# Shaping a nanobody against TetR

The target is the transcriptional regulatory protein TetR from Actinomycetes: MAVGGPGTDSSIPYAPPSPRPLRADARRNRDQILAAALETFAREGHSVSLDEIARRAGVGPGTVHRHFPTKEALFEAVVITRIQRLTEKARSLTAMPDPAAALFDFLFDVLDEGAVKKDLVDALIGAGVDVGEVTGAATRGLDEVLGVLLSRAQEAGIRQDVTVTELMAVMASTLIATRRSGHDPGLSRRVLRIFCDGLRAG

The starting binder is a 114-residue nanobody: QVQLQESGGGLVQAGGSLRLSCAASGSIYRIYGMGWYRQAPGKQREFVAISLAGLTDYAGSVKGRFTISRDNAKNTVYLQMNSLEPEDTAVYYCNVDNFWFEYWGQGTQVTVSA

Structure prediction before any mutation:
Amino acid sequence: MAVGGPGTDSSIPYAPPSPRPLRADARRNRDQILAAALETFAREGHSVSLDEIARRAGVGPGTVHRHFPTKEALFEAVVITRIQRLTEKARSLTAMPDPAAALFDFLFDVLDEGAVKKDLVDALIGAGVDVGEVTGAATRGLDEVLGVLLSRAQEAGIRQDVTVTELMAVMASTLIATRRSGHDPGLSRRVLRIFCDGLRAG
Amino acid sequence: QVQLQESGGGLVQAGGSLRLSCAASGSIYRIYGMGWYRQAPGKQREFVAISLAGLTDYAGSVKGRFTISRDNAKNTVYLQMNSLEPEDTAVYYCNVDNFWFEYWGQGTQVTVSA
């Protein structure tokens, strides 16, 4: 080996690579995998392999397995991410100039999310994951922001005698009715629109 | 982990009655709906009854014969099944719904003999 014994007699001290640049790359890869999983599960369901998710995310199979050792770990992360996205959207809606429209828009977003997420949750429960424990803090956070949206809407004329609990009960009832009718998304959206009209009438 | 503990299934003669119960325990933030579904051999799981937000609803095939009730303090739902027919033979599943998540029991067999 031709080592150039350059002008110095000592090696520059070597520090190991900073964990910060490695963490940034790892977070980007994790986000890419999650984005691919979110799209794939919405379109094709949850039977798609981790290796196929890796291919769609543009990452190697070793990278996917390092971040998500099992499909269940990925499913859990996807469910949490979807709840967090709803919470972030709810927070942004608290700043909108029409608080009633903000509340209604959010209720439709919640309805859509509930319909998609249940298949993933069934798979997690079947695998023995304690979904209530892993998602409890996220759902409490969402309830809090929904409370802010409702309060602002009530200041703008939405009826005062409705609670967050009642809103969520109506949302759950709408999803159940949709399942009994063969999962017609048009029915669930019409039912929710009628409910929202009722919120203005108070 | 959420746990659903079902009981009350069994063999009964046509015209008879059974009472199913299902207690939900574990890490449940909030329960909006509790209900019952059933699955006969070779068929898809079908809705039977639900208690949600103080309201009840029933599949047409069981209305008038089945009664759902709920004890919110115990997170327990009951299904009183009267005037049972052989067509009611199925595995009955408890369902708990907090909107974000559904939880299912392991199922209990109900067999109605002619």

The site is mostly helical. The binder's CDR3 loop sets aromatic rings against a hydrophobic surface that includes the target's V110, V121 and M168. CDR1 lies near the target's D143 and T165, and CDR2 near its I176 and R180.

Every structure here is predicted, and every binding outcome is inferred from those predictions, with nothing measured. Numbering runs sequentially along each chain, without an antibody scheme. Changed residues belong to the binder, and the partners they touch belong to the target. Each trial starts from the best design so far, called the baseline.

## CDR1 and CDR3

What does Y29F+E102D do to target engagement? Y29 rests against R140 and hydrogen-bonds to D143, while E102 touches K118 and pairs with R179, close to the like-charged D122.

Predicted engagement stays about the same, so the starting design remains the baseline. F29 lacks the hydrogen bond but adds contact with T139, and the shorter D102 forms its salt bridge with K118 instead. These exchanges may balance out.

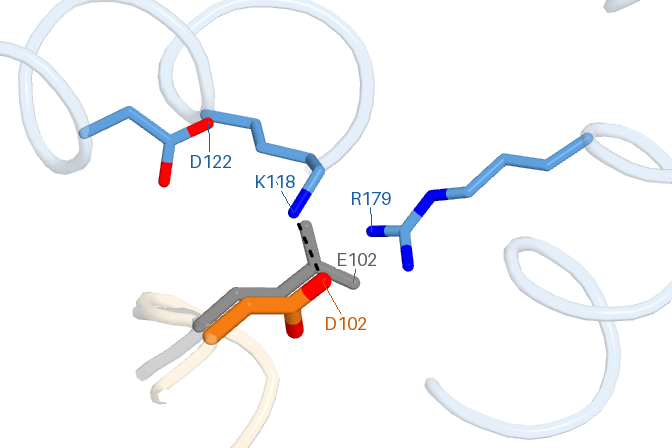
E102D is shown with the old side chain gray, the new one orange and the target's K118, D122 and R179 blue. The close-ups each come from a single predicted structure, whose polar contacts are dashed; a bond that most other predictions lack is treated as absent in the text.

Would ordering R30F+D97T give me a better binder? R30 hydrogen-bonds to T165, and D97 forms a salt bridge with R179.

No, it is predicted to bind worse. The variant cannot be placed reliably on the target, though giving up those polar interactions is a plausible cost.

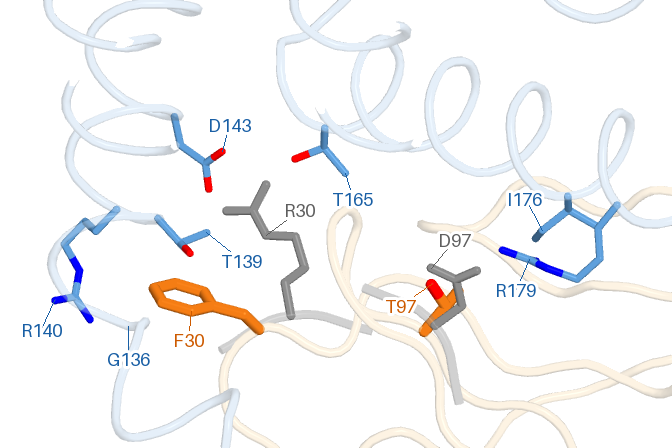
R30F+D97T is shown near the target's D143, T165, I176 and R179.

Is Y29V+F101L an improvement over the baseline? Y29 contacts R140 and D143, while F101 sits among the target's V79, V121, V131 and T135.

No, it is a predicted step backward, with no dependable binding geometry. Both changes replace a ring with a smaller side chain, which may leave surface uncovered.

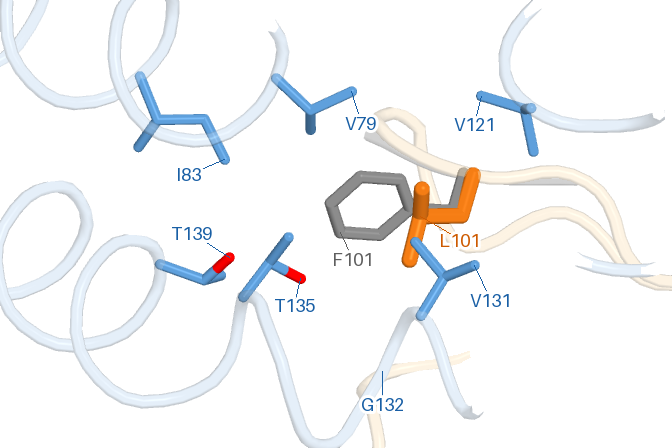
F101L appears among the target's V79, V121, V131 and T135.

How does predicted affinity respond to Y29F+W100F? Y29 bonds to D143, and W100 touches the target's L86, V110, T139, L142 and M168.

Predicted affinity falls, and the binder's position becomes uncertain. Phenylalanine may be too small to replace tryptophan here, although Y29F could contribute.

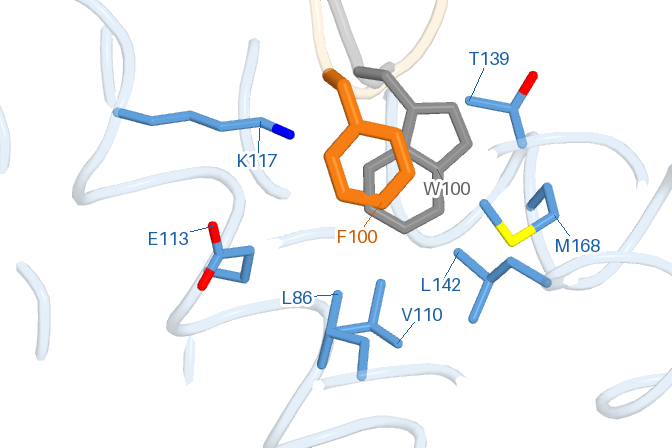
W100F is drawn with the target's L86, V110, L142 and M168.

R30L+D97E: good idea or bad idea? At stake are R30's hydrogen bond to T165 and D97's salt bridge with R179.

A bad idea by prediction, as binding drops and no convincing complex emerges. Leucine's side chain cannot hydrogen-bond, and glutamate may hold its charge too far out.

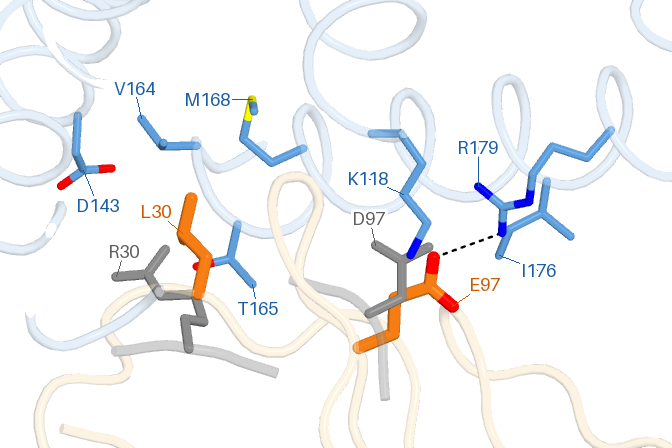
R30L+D97E is shown beside the target's T165, I176 and R179.

## CDR2 and the neighbouring loops

Is D57Y+F99W expected to keep, gain or lose binding? D57 pairs with R180, and F99 occupies a pocket lined by the target's V110, G114, M168, M171, A172 and L175.

It is expected to lose binding, and its placement is unresolved. The lost charge or the bulkier ring could be responsible.

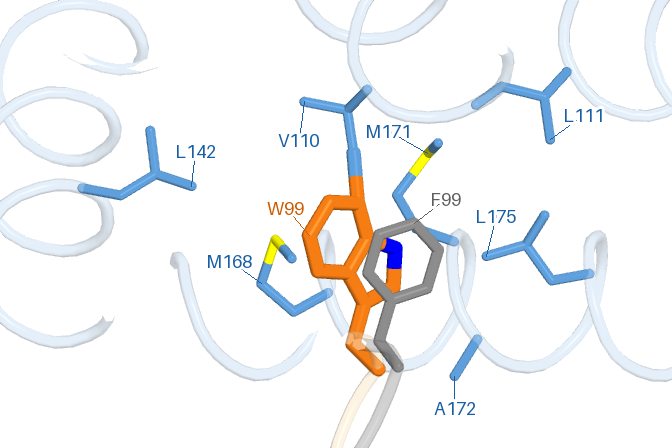
F99W appears with the target's V110, M168, M171 and L175.

What does L52V+E102D do to engagement? L52 lies against A172 and S173, while E102 touches K118 and pairs with R179.

Engagement is predicted to strengthen, and both changes enter the baseline. V52 contacts S173 and I176, D102 pairs with K118, and the binder's W100 trades the target's V110 for E113. Shorter side chains may seat the loops better. E102D brings no gain alongside Y29F, which hints at a role for V52, but neither change is tested alone.

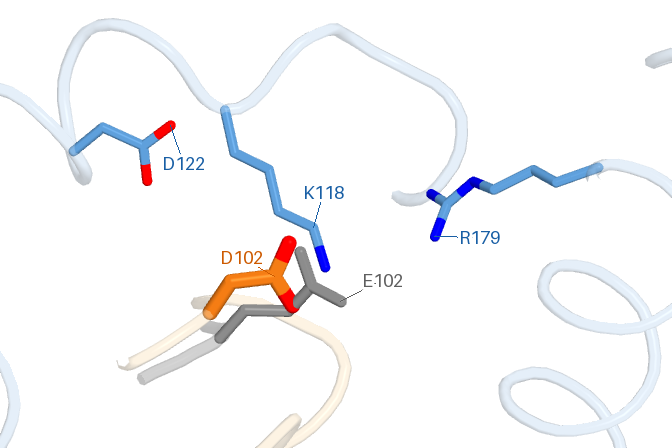
E102D is drawn beside the target's K118, D122 and R179.

Would ordering D57E+F99Y give me a better binder? D57 pairs with R180, and F99 fills the pocket around the target's M171 while its backbone bonds to K118.

Yes, a better predicted binder, and both changes carry forward. The pose shifts, and E57 rests on I176. Y99 keeps the ring contacts, hydrogen-bonds to the backbone of the target's V110, and bonds through its own backbone to K117, which also pairs with the binder's D97. The gain could come from either change or from the reseating.

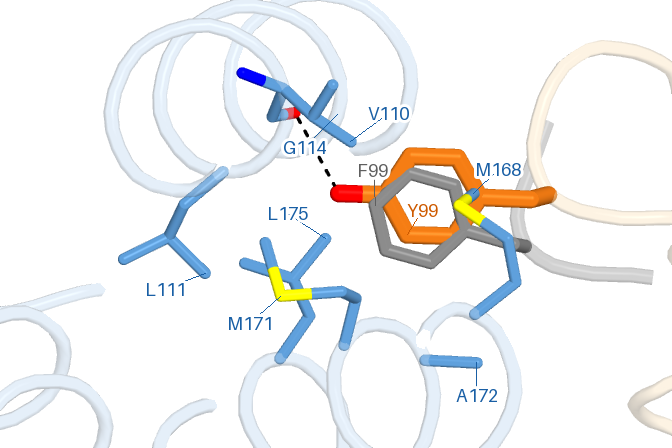
F99Y is shown among the target's V110, L111, M171 and L175.

Does G33A+I50L+Y103R improve on the baseline? G33 has no consistent partner, I50 touches I176, and Y103 now hydrogen-bonds to T135.

Yes, it is a predicted improvement and becomes the baseline. The binder shifts again: A33 grazes I176, L50 stays against it, and R103 lies on I125, perhaps through its hydrocarbon stem. The binder's Q1 gains hydrogen bonds to G128 and D130. A better overall fit may explain the result, with no single change isolated.

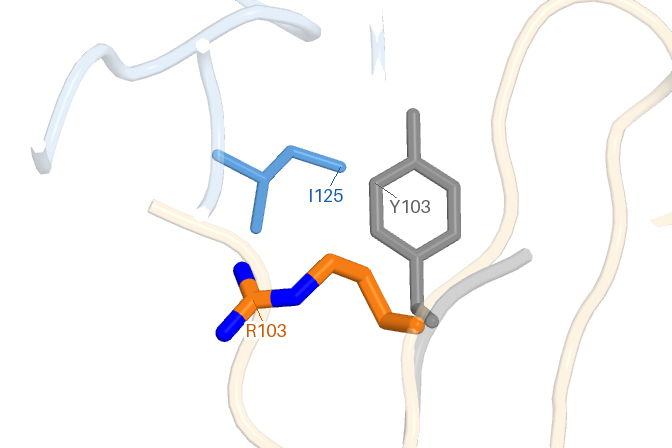
Y103R is shown by the target's I125, with the old binder laid onto the new pose.

## The aromatic contacts

How does predicted affinity respond to Y32D+Y99W+R103K? Y32 hydrogen-bonds to D143 and covers T165, M168 and A169. Y99 bonds to the target's backbone at V110 and L111, and R103 touches I125.

Predicted affinity falls sharply. D32 only skims M168 and A172, K103 scarcely reaches I125, and W99 stays in the pocket without those backbone bonds. Lost packing probably matters, and an acid near the target's D143 may add repulsion.

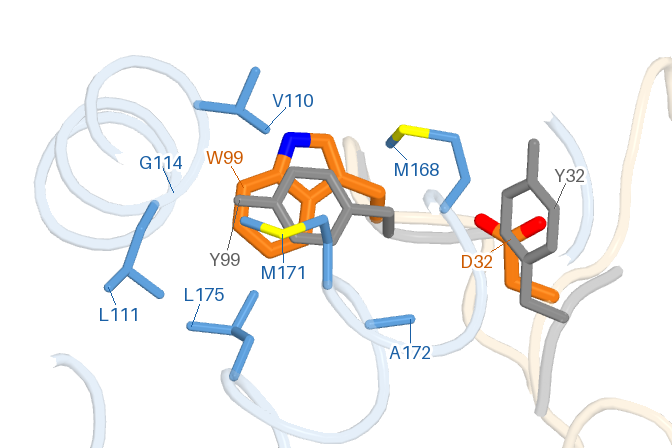
Y32D+Y99W appears with the target's V110, L111, M168 and A172.

Y99I+F101Y: good idea or bad idea? Y99 spans its pocket from the target's V110 to L175, and F101 touches V121, I125, V131 and G132.

A bad idea, as modelled binding drops. I99 reaches only M168, M171 and A172, while Y101 loses I125. Isoleucine probably underfills the pocket, though the added hydroxyl on Y101 may also cost something.

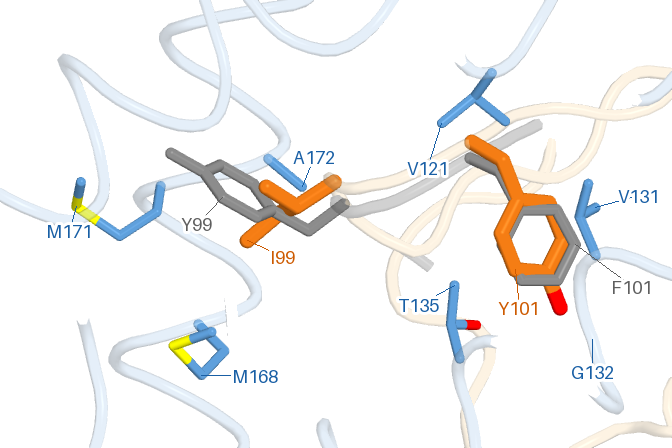
Y99I+F101Y is drawn with the target's V121, V131, M168 and M171.

Is Y32I+F101L expected to keep, gain or lose binding? Y32 bonds to D143 and lies over M168, while F101 covers the patch around V121 and V131.

A large loss is expected, with no trustworthy pose to inspect. Both replacements are hydrophobic, suggesting that ring shape or Y32's hydrogen bond matters beyond greasiness alone.

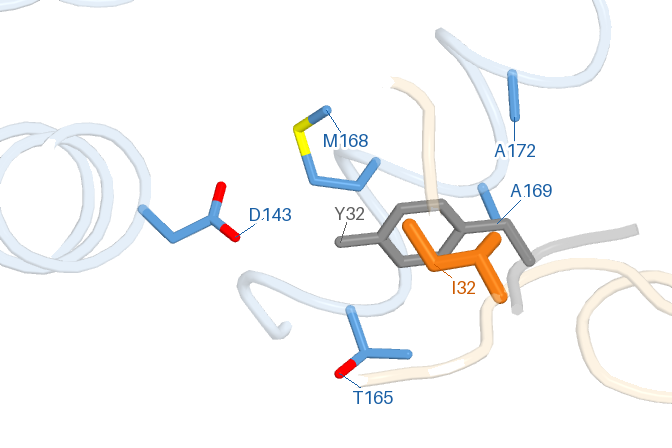
Y32I is shown near the target's D143, T165, M168 and A169.

What does V52T+Y99F do to engagement? V52 touches A169 and S173, and Y99 hydrogen-bonds to the target's V110 and L111.

Predicted engagement is about the same, and the baseline stands. T52 hydrogen-bonds to S173, while F99 keeps the pocket packing without the backbone bonds. The ring seems to matter more than its hydroxyl, unless T52 compensates.

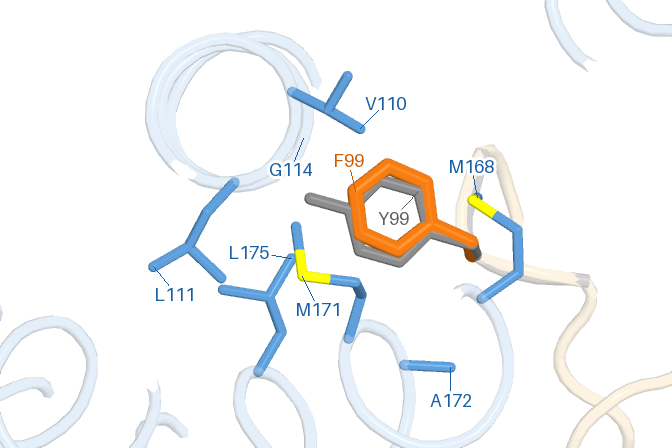
Y99F appears among the target's V110, L111, M171 and L175.

## CDR1 and the charged contacts

Would ordering S27K+Y99I give me a better binder? S27 lies against G132 and E133, and Y99 fills the pocket around the target's M171.

No, the prediction is a worse binder. K27 gains a salt bridge with E133, but I99 again loses the target's V110, G114 and L175. Both trials containing Y99I fall behind, which supports the idea of an underfilled pocket.

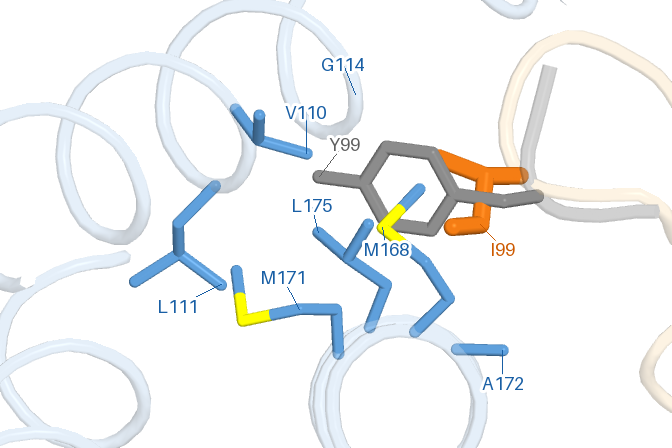
Y99I is drawn with the target's V110, G114, M171 and L175.

Is S27F+Y29F an improvement over the baseline? S27 touches G132 and E133, and Y29 rests on R140 and D143.

No, it is a large predicted step backward, and the binder finds no reliable placement. Since Y29F is tolerated alongside E102D, crowding by F27 is a reasonable suspicion, though the baseline has since changed.

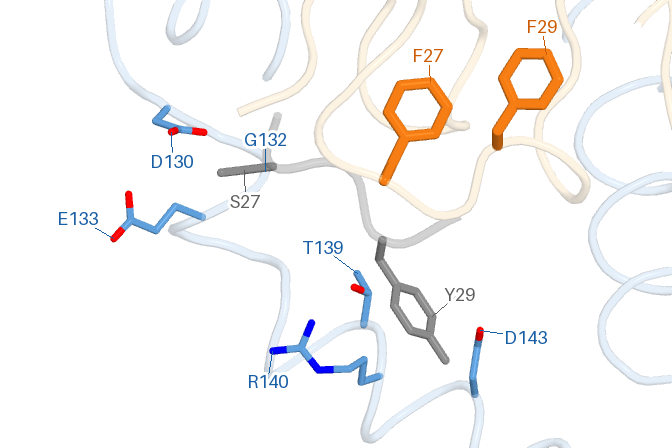
S27F+Y29F is laid onto the earlier design's pose, near the target's G132, E133, R140 and D143.

How does predicted affinity respond to L50N+D97Y? Both L50 and D97 currently touch I176.

Predicted affinity falls steeply. N50 hardly meets I176, while Y97 spreads over A172, L175 and I176. The binder's Y32 loses T165 and A169. The polar N50 may suit its hydrophobic partner poorly, or the new ring may displace CDR1.

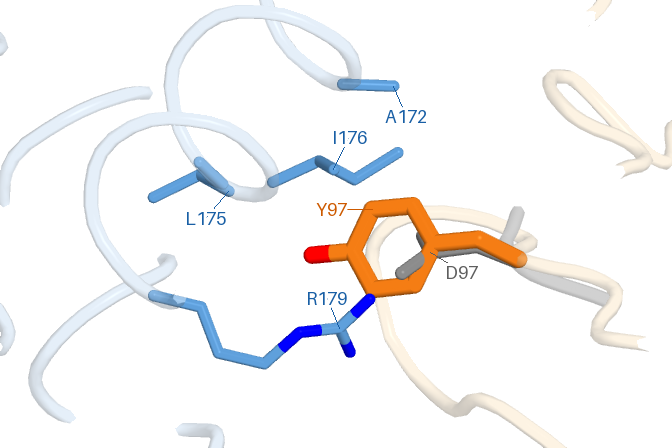
D97Y is shown with the target's A172, L175, I176 and R179.

R30S+Y32W+D102F: good idea or bad idea? R30 bonds to T165, Y32 bonds to D143, and D102 pairs with K118 near D122.

A bad idea, with computed binding far lower and the arrangement of the complex unclear. The changes could disrupt all of these polar links while adding bulk, and their effects cannot be separated.

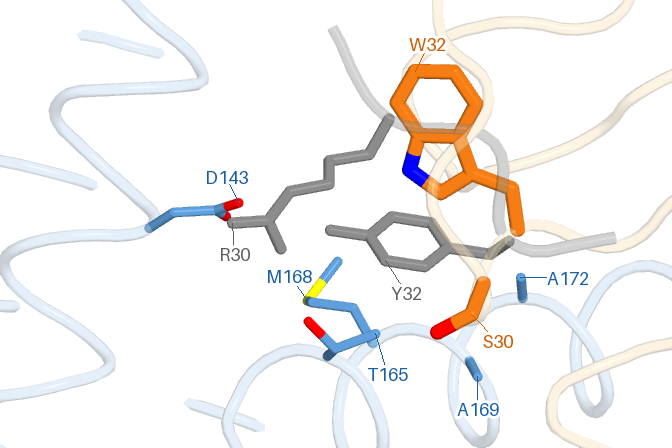
R30S+Y32W is laid onto the earlier design's pose, beside the target's D143, T165 and M168.

Is Y32H+R103Y expected to keep, gain or lose binding? Y32 contacts D143, T165, M168 and A169, and R103 lies on I125.

It is expected to lose a great deal. The pose shifts, H32 retains only M168, and Y103 hydrogen-bonds to T135. The binder's Q1 loses its bonds to G128 and D130. Reduced coverage by H32 and the altered seating may both contribute.

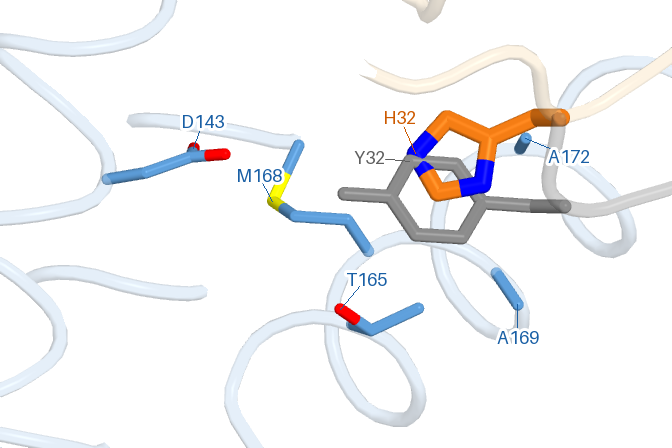
Y32H appears with the target's D143, T165, M168 and A169.

## The whole interface

The best design carries G33A+I50L+L52V+D57E+F99Y+E102D+Y103R. It is predicted to bind far better than the start, with a confidently modelled interface.

Its sequence is: QVQLQESGGGLVQAGGSLRLSCAASGSIYRIYAMGWYRQAPGKQREFVALSVAGLTEYAGSVKGRFTISRDNAKNTVYLQMNSLEPEDTAVYYCNVDNYWFDRWGQGTQVTVSA

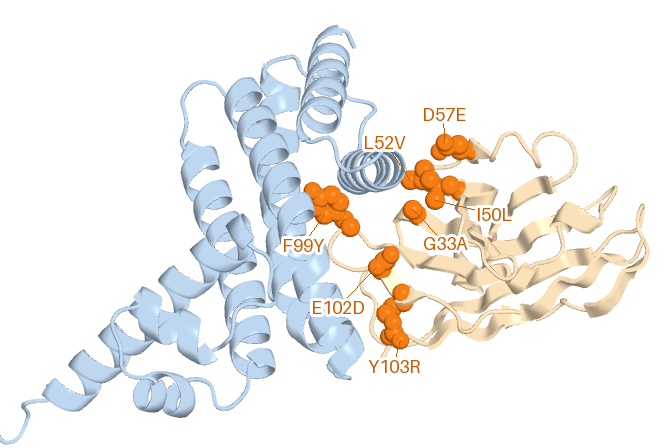
The final complex shows the target in pale blue and the binder in pale orange, with side chains that differ from the start as orange spheres.

What does this target want from a binder? The predictions favor an aromatic core in CDR3: tyrosine or phenylalanine at 99 in the pocket around the target's M171, W100 against its L86 and L142, and F101 against its V121 and V131. In CDR1 they favor Y32, which combines ring packing with a hydrogen bond to the target's D143. Every variant replacing Y32 fares far worse, although each carries other changes too.

Around that core, the predictions favor hydrophobic L50 against the target's I176, a compact valine or threonine at 52, and R103 against its I125. Polar partners complete the modelled interface, with the binder's R30, E57 and D102 meeting the target's T165, R180 and K118, respectively.

The predictions disfavor combinations that shrink the core rings or make them aliphatic, put tryptophan at 99, remove R30, or add bulky rings at binder positions 27 or 97. A new salt bridge at the edge is not predicted to make up for a poorly filled pocket.